# Reshaping a nanobody against 7,8-dihydroneopterin aldolase

We begin with a nanobody whose CDR2 and neighboring framework lie across the target's strands, while CDR3 reaches a helix and a loop. That target is 7,8-dihydroneopterin aldolase from Bacteroidota.

Target sequence: MNGRIALEGLEFHAYHGVYPHERESGNFFEIDIAVETDFTQGAAHDDLRGTVNYETLFKIVKDEMEKPSKLLETVAEKIVSDVLEMLPPVAIVELKISKLNPPIGGKCKKATILLTRRR

Starting nanobody, numbered sequentially along the chain: QVQLQESGGGLVQPGGSLRLSCAASGLTFTDGIMSWYRQAPGKERELVATTLVSSGLTQYADSVKGRFTISRDNAKNTVSLQMNSLKPEDTAVYYCNLVGPGYRDYYSYWGQGTQVTVSS

Computed backbone of the complex, before any changes:
């Protein structure tokens, strides 16, 4: 039986975007990420090695957010791929990445990419 | 015309404090991002502190977390940077940046910069 480990409401300032002004001055982003894994052994033995360390999950997200890409889809794909490669116990990763106040020609609170990947 | 004017820079001893201020005129800023950047001689410009106007979300460079605080005063259309426990490596020209979501045109404005020097 798999459990779910999530980081919700991660906040970043980063330089992702198609427009030059986005890459010069940046935007704010909000990220939710969840992984499904069997952490029975970690819980049974009170041992971090038997589960997914959410500090490691955060580090993966942070590292990719520090590398500007034009498309949010590209950022999302990189994060999901890194999670699956670097955290073998993860069976499913779910990612929600939002650009706040996106430059779309009208007032909009968020532009959002949702990506779910099964191993 | 939109203008940004920084103030509050100067010479200070290590461990001291300064408060930078950036006043915007020609634009009432209700959405978007207000930021402080800095550039030391021979280095690339780096983000120091930033805030999303609508929500008050903030982010800080790791090198200044716990020492610097960004804040804004909507009534005065200003953004400030309180800098405590200053170190020689904080020496730089500090720039204010305002970025708005402009419904027809994107806008990004920069101040001319204010010098901060931390020296014993």
């Amino acid at each position: 039986m798999n459990g779910r480990i999530a980081l919700e409401g991660l906040e970043f300032h980063a330089y992702h975007g198609v427009y030059p002004h986005e890459r010069e001055s940046g935007n704010f982003f909000e990220i939710d990420i969840a992984v499904e894994t069997d952490f029975t052994q970690g819980a049974a033995h009170d041992d971090l090695r038997g589960t997914v360390n959410y500090e490691t999950l955060f580090k993966i997200v942070k590292d990719e957010m520090e590398k500007p890409s034009k498309l949010l889809e590209t950022v999302a794909e990189k994060i999901v791929s890194d999670v699956l490669e670097m955290l073998p116990p993860v069976a499913i990763v779910e990612l929600k990445i939002s650009k706040l106040n996106p430059p779309i020609g009208g007032k909009c609170k968020k532009a959002t990419i949702l990506l779910t990947r099964r191993r | 015309q939109v203008q940004l004017q920084e103030s509050g820079g100067g010479l200070v001893q290590p461990g001291g404090s300064l408060r930078l201020s950036c006043a915007a005129s020609g634009l009432t800023f209700t959405d978007g991002i207000m930021s402080w950047y800095r550039q030391a001689p021979g280095k690339e410009r780096e983000l120091v502190a930033t805030t999303l106007v609508s929500s008050g979300l903030t982010q800080y460079a790791d090198s200044v977390k716990g020492r610097f605080t960004i804040s804004r005063d909507n009534a005065k259309n200003t953004v400030s940077l309180q800098m405590n426990s200053l170190k020689p490596e904080d020496t730089a020209v500090y720039y204010c940046n305002l970025v708005g979501p402009g419904y027809r045109d994107y806008y990004s404005y920069w101040g001319q910069g204010t010098q901060v020097t931390v020296s014993s």

Binder I33, T50, L52, L57 and Q59 surround target F28, and binder Y37 hydrogen-bonds to target Y15. Every structure and binding effect here is computed and would need experimental confirmation. We compare each mutant with the best design so far, the template, and all swaps are in the binder.

## L52A + Q59L + Y103W + Y106L

Binder L52 touches target F28 and L100, and Q59 hydrogen-bonds to target E11's backbone. Binder Y103 meets target G106 and K107, and Y106 meets target H21. If we make these swaps, predicted binding is worse. No reliable pose emerges; losing the glutamine's hydrogen bond may contribute.

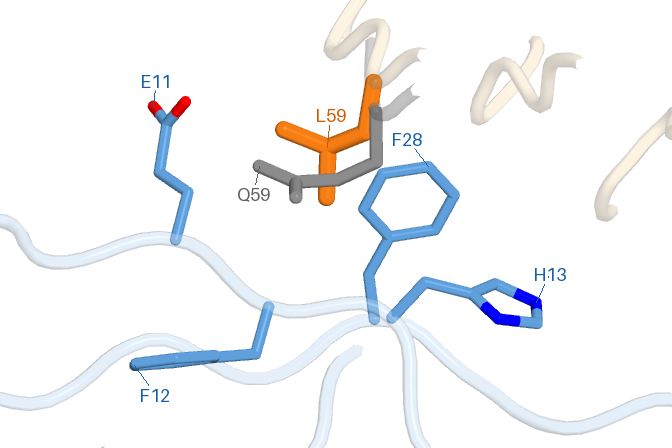
Q59L, with the old side chain gray, the new one orange, and target E11, F12, H13 and F28 blue. Only one of the repeated predictions is pictured each time, with dashes for its possible hydrogen bonds; the description keeps to bonds found in a majority of the models.

## L52I + Y103N

Again we change the leucine on target F28 and the tyrosine on target G106 and K107. Predicted affinity declines steeply from the template. The binder cannot be placed confidently, so contacts offer no explanation.

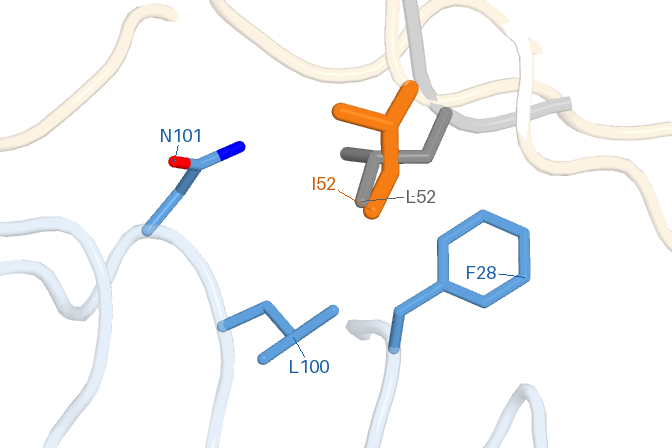
L52I beside target F28, L100 and N101.

## T51Y + N97D

Binder T51 only grazes target F28, as N97 does target S25. Swapping in tyrosine and aspartate is expected to leave a far weaker binder. The pose is uncertain; perhaps the added bulk or charge is hard to accommodate.

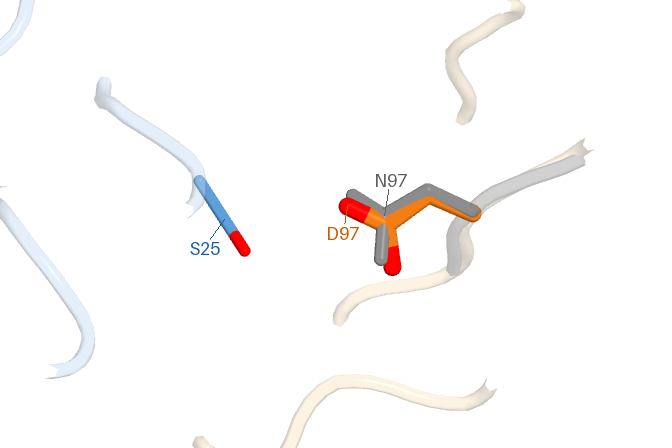
N97D near target S25, overlaid on the template's pose.

## T50W + Y103L + Y106Q

Binder T50 rests against target H13 and F28, while the tyrosines meet target G106, K107 and H21. For this mutant, the modelled interface binds far worse. No dependable pose results, and tryptophan may simply be too large for the threonine's space.

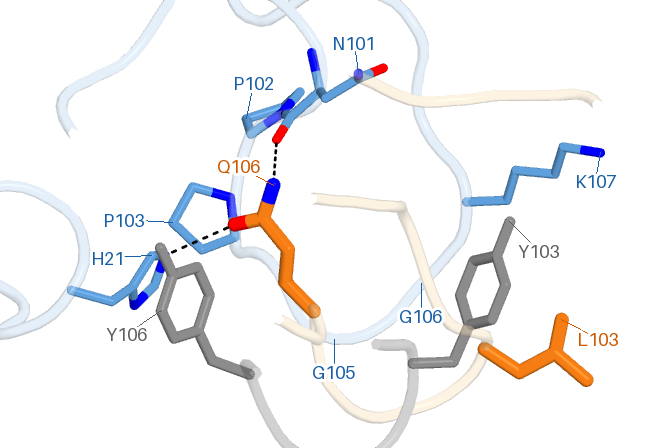
Y103L + Y106Q with target H21, P103, G106 and K107.

## T50I + Y103V + Y106L

Take the same three positions, including the threonine on target H13 and F28. When these aliphatic residues are introduced, the predicted complex is about as tight, and we keep the template.

The pose shifts. Binder I50 adds target S25, V103's backbone bonds to target H21, and L106 touches target P20. Gains, including a salt bridge from binder R45 to target E24, may offset losses such as the bond to target Y15.

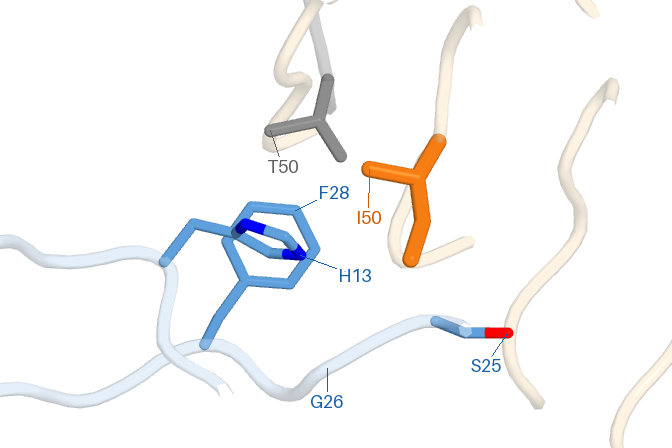
T50I among target H13, S25, G26 and F28.

## Y106R

Now consider just the CDR3 tyrosine leaning on target H21. Looking at Y106R, the predicted verdict is favorable, and this becomes the template.

Arginine lies against target Y19 and H21 and hydrogen-bonds to target Y19 and the backbone of target P103. Its own backbone bonds to target H21. The long side chain probably preserves packing while its tip supplies extra hydrogen-bond donors.

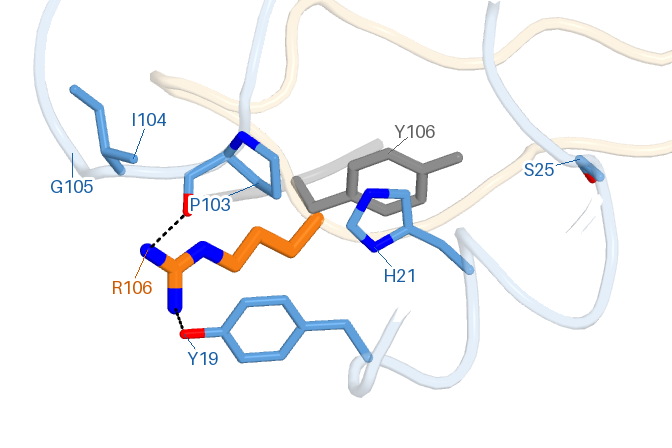
Y106R with target Y19, H21 and P103.

## I33L + L52Y + Y103W + R106M

Binder I33 and L52 flank target F28, Y103 touches target G106 and K107, and R106 makes the bonds we just saw. If all four change, the binder is predicted to bind far worse. We get no trustworthy pose, though methionine's inability to replace arginine's side-chain bonds is a plausible factor.

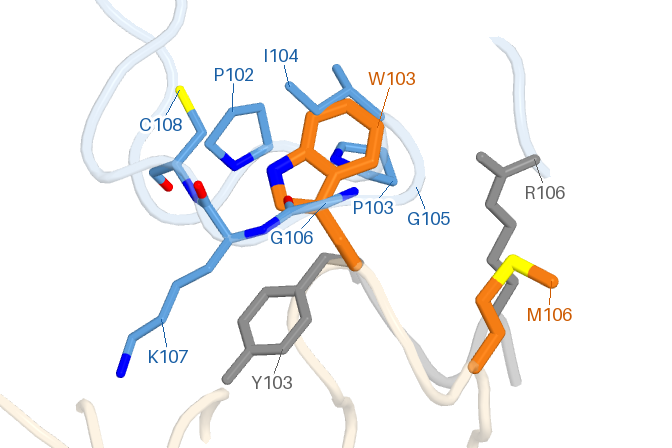
Y103W + R106M overlaid on the template's pose, beside target P102 through C108.

## G102L + Y107P

Binder G102 brushes the target loop from N101 to I104, and Y107 brushes target H21. Computed affinity falls far below the template's. The pose is unresolved. Removing glycine and adding proline both restrict a backbone, which could distort CDR3.

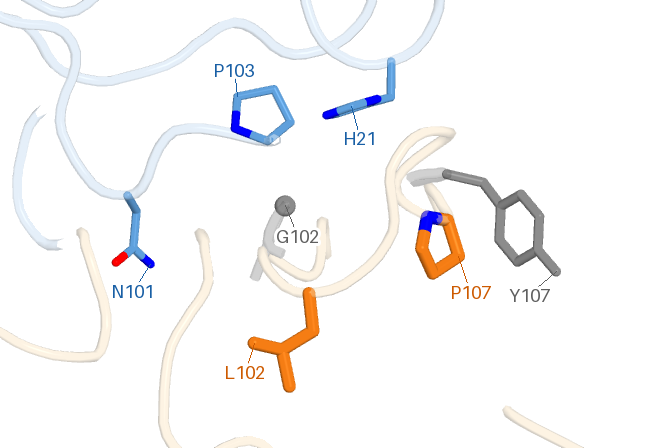
G102L + Y107P overlaid on the template's pose, near target H21, N101 and P103.

## G32H + S108F

Binder G32 has no steady partner, while S108 hydrogen-bonds to target S25. Swapping in these rings leaves a predicted binder of about equal strength, so the template stays.

Binder H32 finds no partner either, and F108 presses against target H21 and E24. That packing may compensate for the lost bonds to target S25 and Y19.

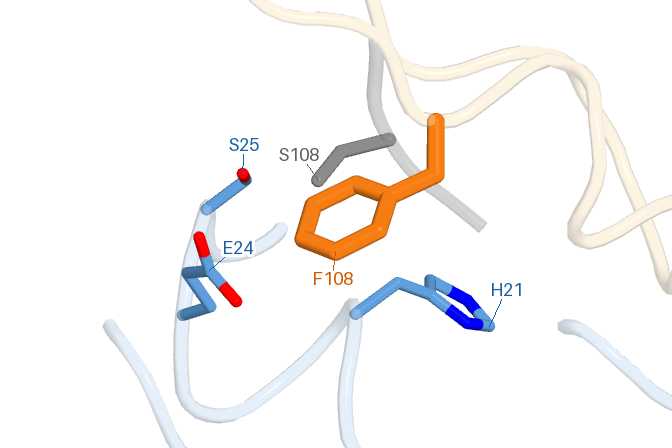
S108F beside target H21, E24 and S25.

## G32L + P101L + Y103E

Of these binder residues, only Y103 makes steady contact, at target G106 and K107. For this mutant, the interface is predicted to bind better, and we carry all three swaps forward.

Binder L32 remains unengaged, L101 reaches target N101, and E103 pairs backbone to backbone with target I104 and G105. Those bonds need no glutamate side chain, so the benefit may come from how the loop sits.

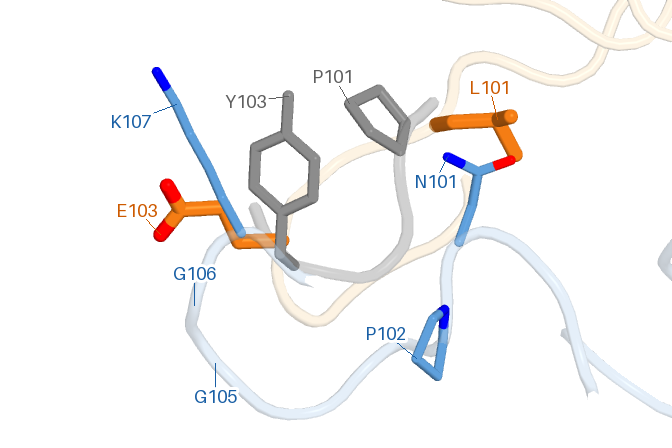
P101L + Y103E with target N101, G105, G106 and K107.

## D31A + I33L + L52A

Binder D31 now skims target N101, while I33 and L52 contact target F28. When these swaps are introduced, the modelled complex is far weaker. Without a credible pose, we cannot say which swap matters.

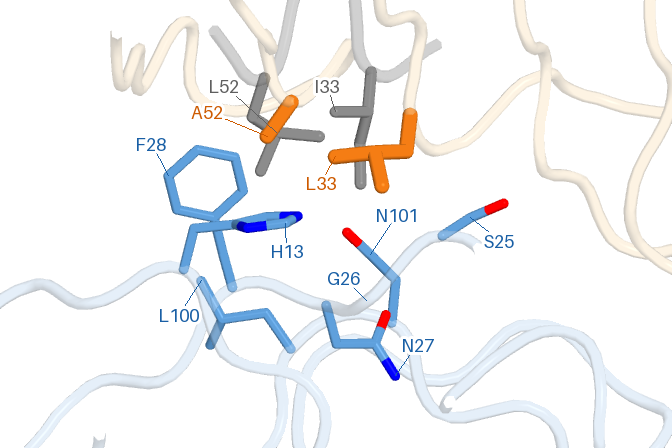
I33L + L52A near target N27, F28 and L100.

## L52A + L101D

Binder L52 rests on target F28, and L101 on target N101. Looking at this pair, the computed verdict is favorable, and both join the template.

Alanine still reaches target F28, while aspartate has no steady contact. Elsewhere, binder N97 bonds to target S25, and binder D62 loses both a salt bridge to target K62 and an unfavorable approach to target E66. The gain may therefore be indirect. Notice that L52A also appears in two losing mutants: its company matters.

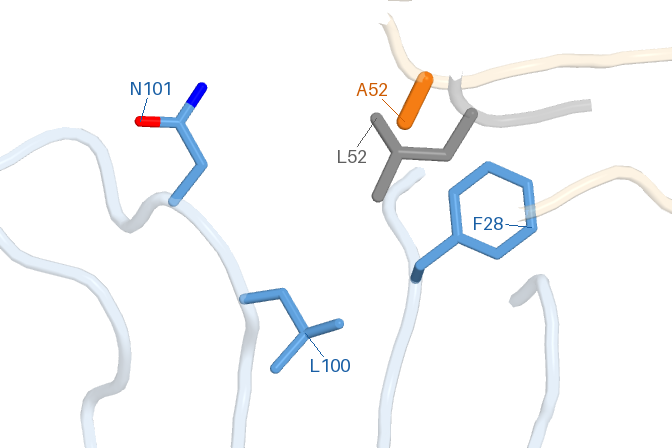
L52A with target F28, L100 and N101.

## I33V + S54A + V99P + R106Y

Binder I33 touches target N27, S54 grazes target N101, and V99 touches target H21. Binder R106 spans target H21 and P103, bonding to target N101's backbone. If we make these swaps, expected binding is far worse. No clear pose emerges; losing arginine's bridge or kinking CDR3 with proline could each contribute.

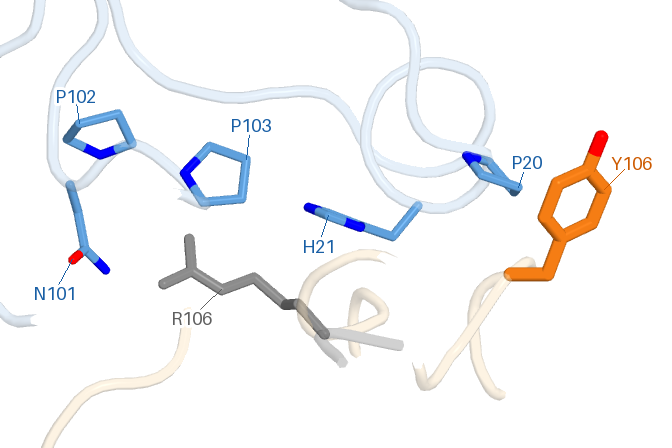
R106Y overlaid on the template's pose, near target H21, N101 and P103.

## I33N + Q59S + N97H + R106V

Binder I33 contacts target N27, while binder Q59, N97 and R106 hydrogen-bond to target H13, S25 and N101, respectively. Predicted affinity drops sharply from the template. The placement is unreliable, perhaps because three hydrogen-bonding positions change at once.

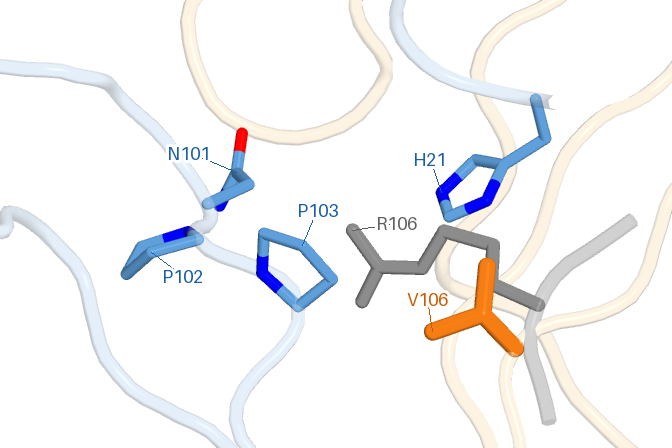
R106V beside target H21, N101, P102 and P103.

## L57I + R106E

Binder L57 lies on target E11 and F28, and R106 links target H21 to the loop around target N101. Swapping in this pair leaves a far weaker predicted binder. We have no firm pose, but glutamate would probably suit the loop's backbone oxygens poorly.

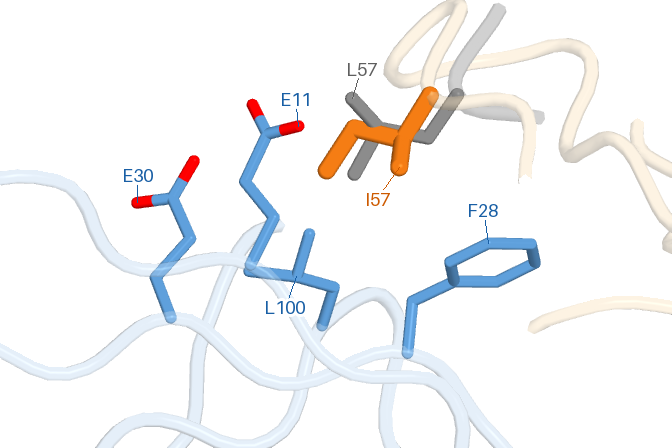
L57I among target E11, F28, E30 and L100.

## D31A + I33L + S54D + G100A

Binder D31 and S54 skim target N101, I33 touches target N27, and G100 has no steady partner. For this mutant, the modelled interface binds better, and all four swaps enter the template.

Binder L33 now sits against target S25 and F28. Neither alanine makes steady contact, and D54 stays peripheral. Leucine's packing may help, but I33L also occurs in two much poorer mutants, so any benefit seems to depend on context.

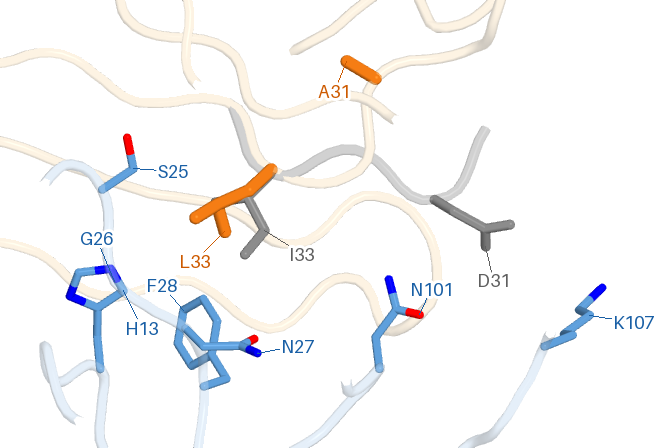
D31A + I33L with target S25, N27, F28, N101 and K107.

## L32M + D54Y + L57A + R106N

Binder L32 and D54 lightly touch target N101, L57 covers target E11 and F28, and R106 holds target H21, N101 and P103. When these swaps are introduced, the predicted complex is far weaker.

Binder M32 and Y54 both settle against target N101, with Y54 also reaching target K109. But A57 keeps only target F28, and N106 only target H21. The new peripheral contacts apparently cannot repay what the shorter side chains give up.

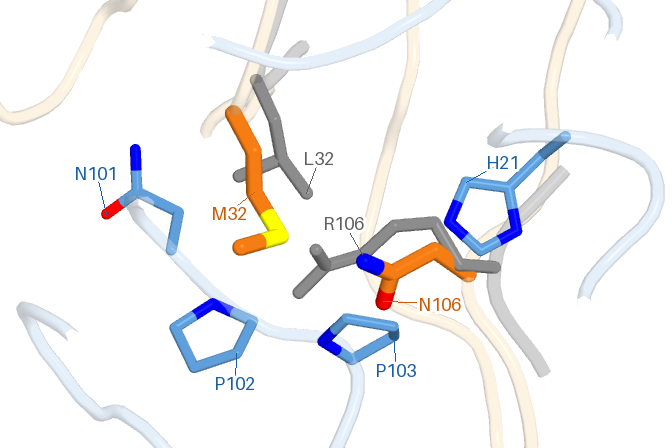
L32M + R106N with target H21, N101, P102 and P103.

## What this target wants

Our best design is the last template, D31A + G32L + I33L + L52A + S54D + G100A + P101D + Y103E + Y106R relative to the start. It has a confident modelled interface and is predicted to bind far better than the original.

Final sequence: QVQLQESGGGLVQPGGSLRLSCAASGLTFTALLMSWYRQAPGKERELVATTAVDSGLTQYADSVKGRFTISRDNAKNTVSLQMNSLKPEDTAVYYCNLVADGERDRYSYWGQGTQVTVSS

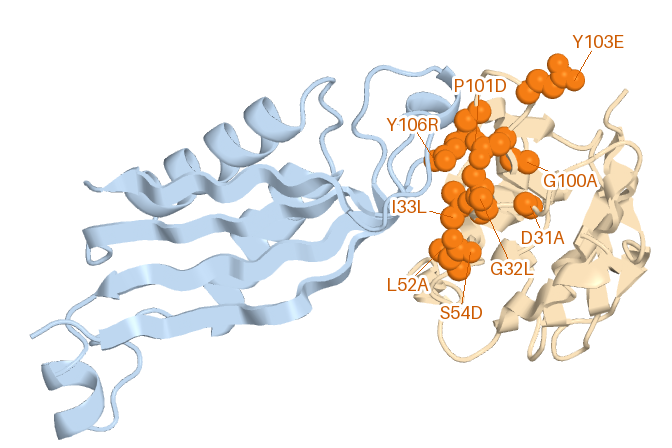
The final complex, with the target pale blue, the binder pale orange, and side chains changed from the start as orange spheres.

The predictions favor modestly sized, mostly nonpolar side chains around target H13 and F28, supplied by binder L33, L47, T50, A52 and L57. Around that patch they favor hydrogen bonds: binder Y37 to target Y15, Q59 to target H13's backbone, and binder N97, S108 and W110 to the target helix at E24 and S25.

Arginine at binder 106, bridging target H21 and the nearby loop, is the only swap tested alone, and every mutant replacing it fares far worse. The predictions also lean against large aromatics at binder 50 to 52 and prolines at binder 99 or 107, although those warnings come from combined swaps and cannot be pinned on single residues.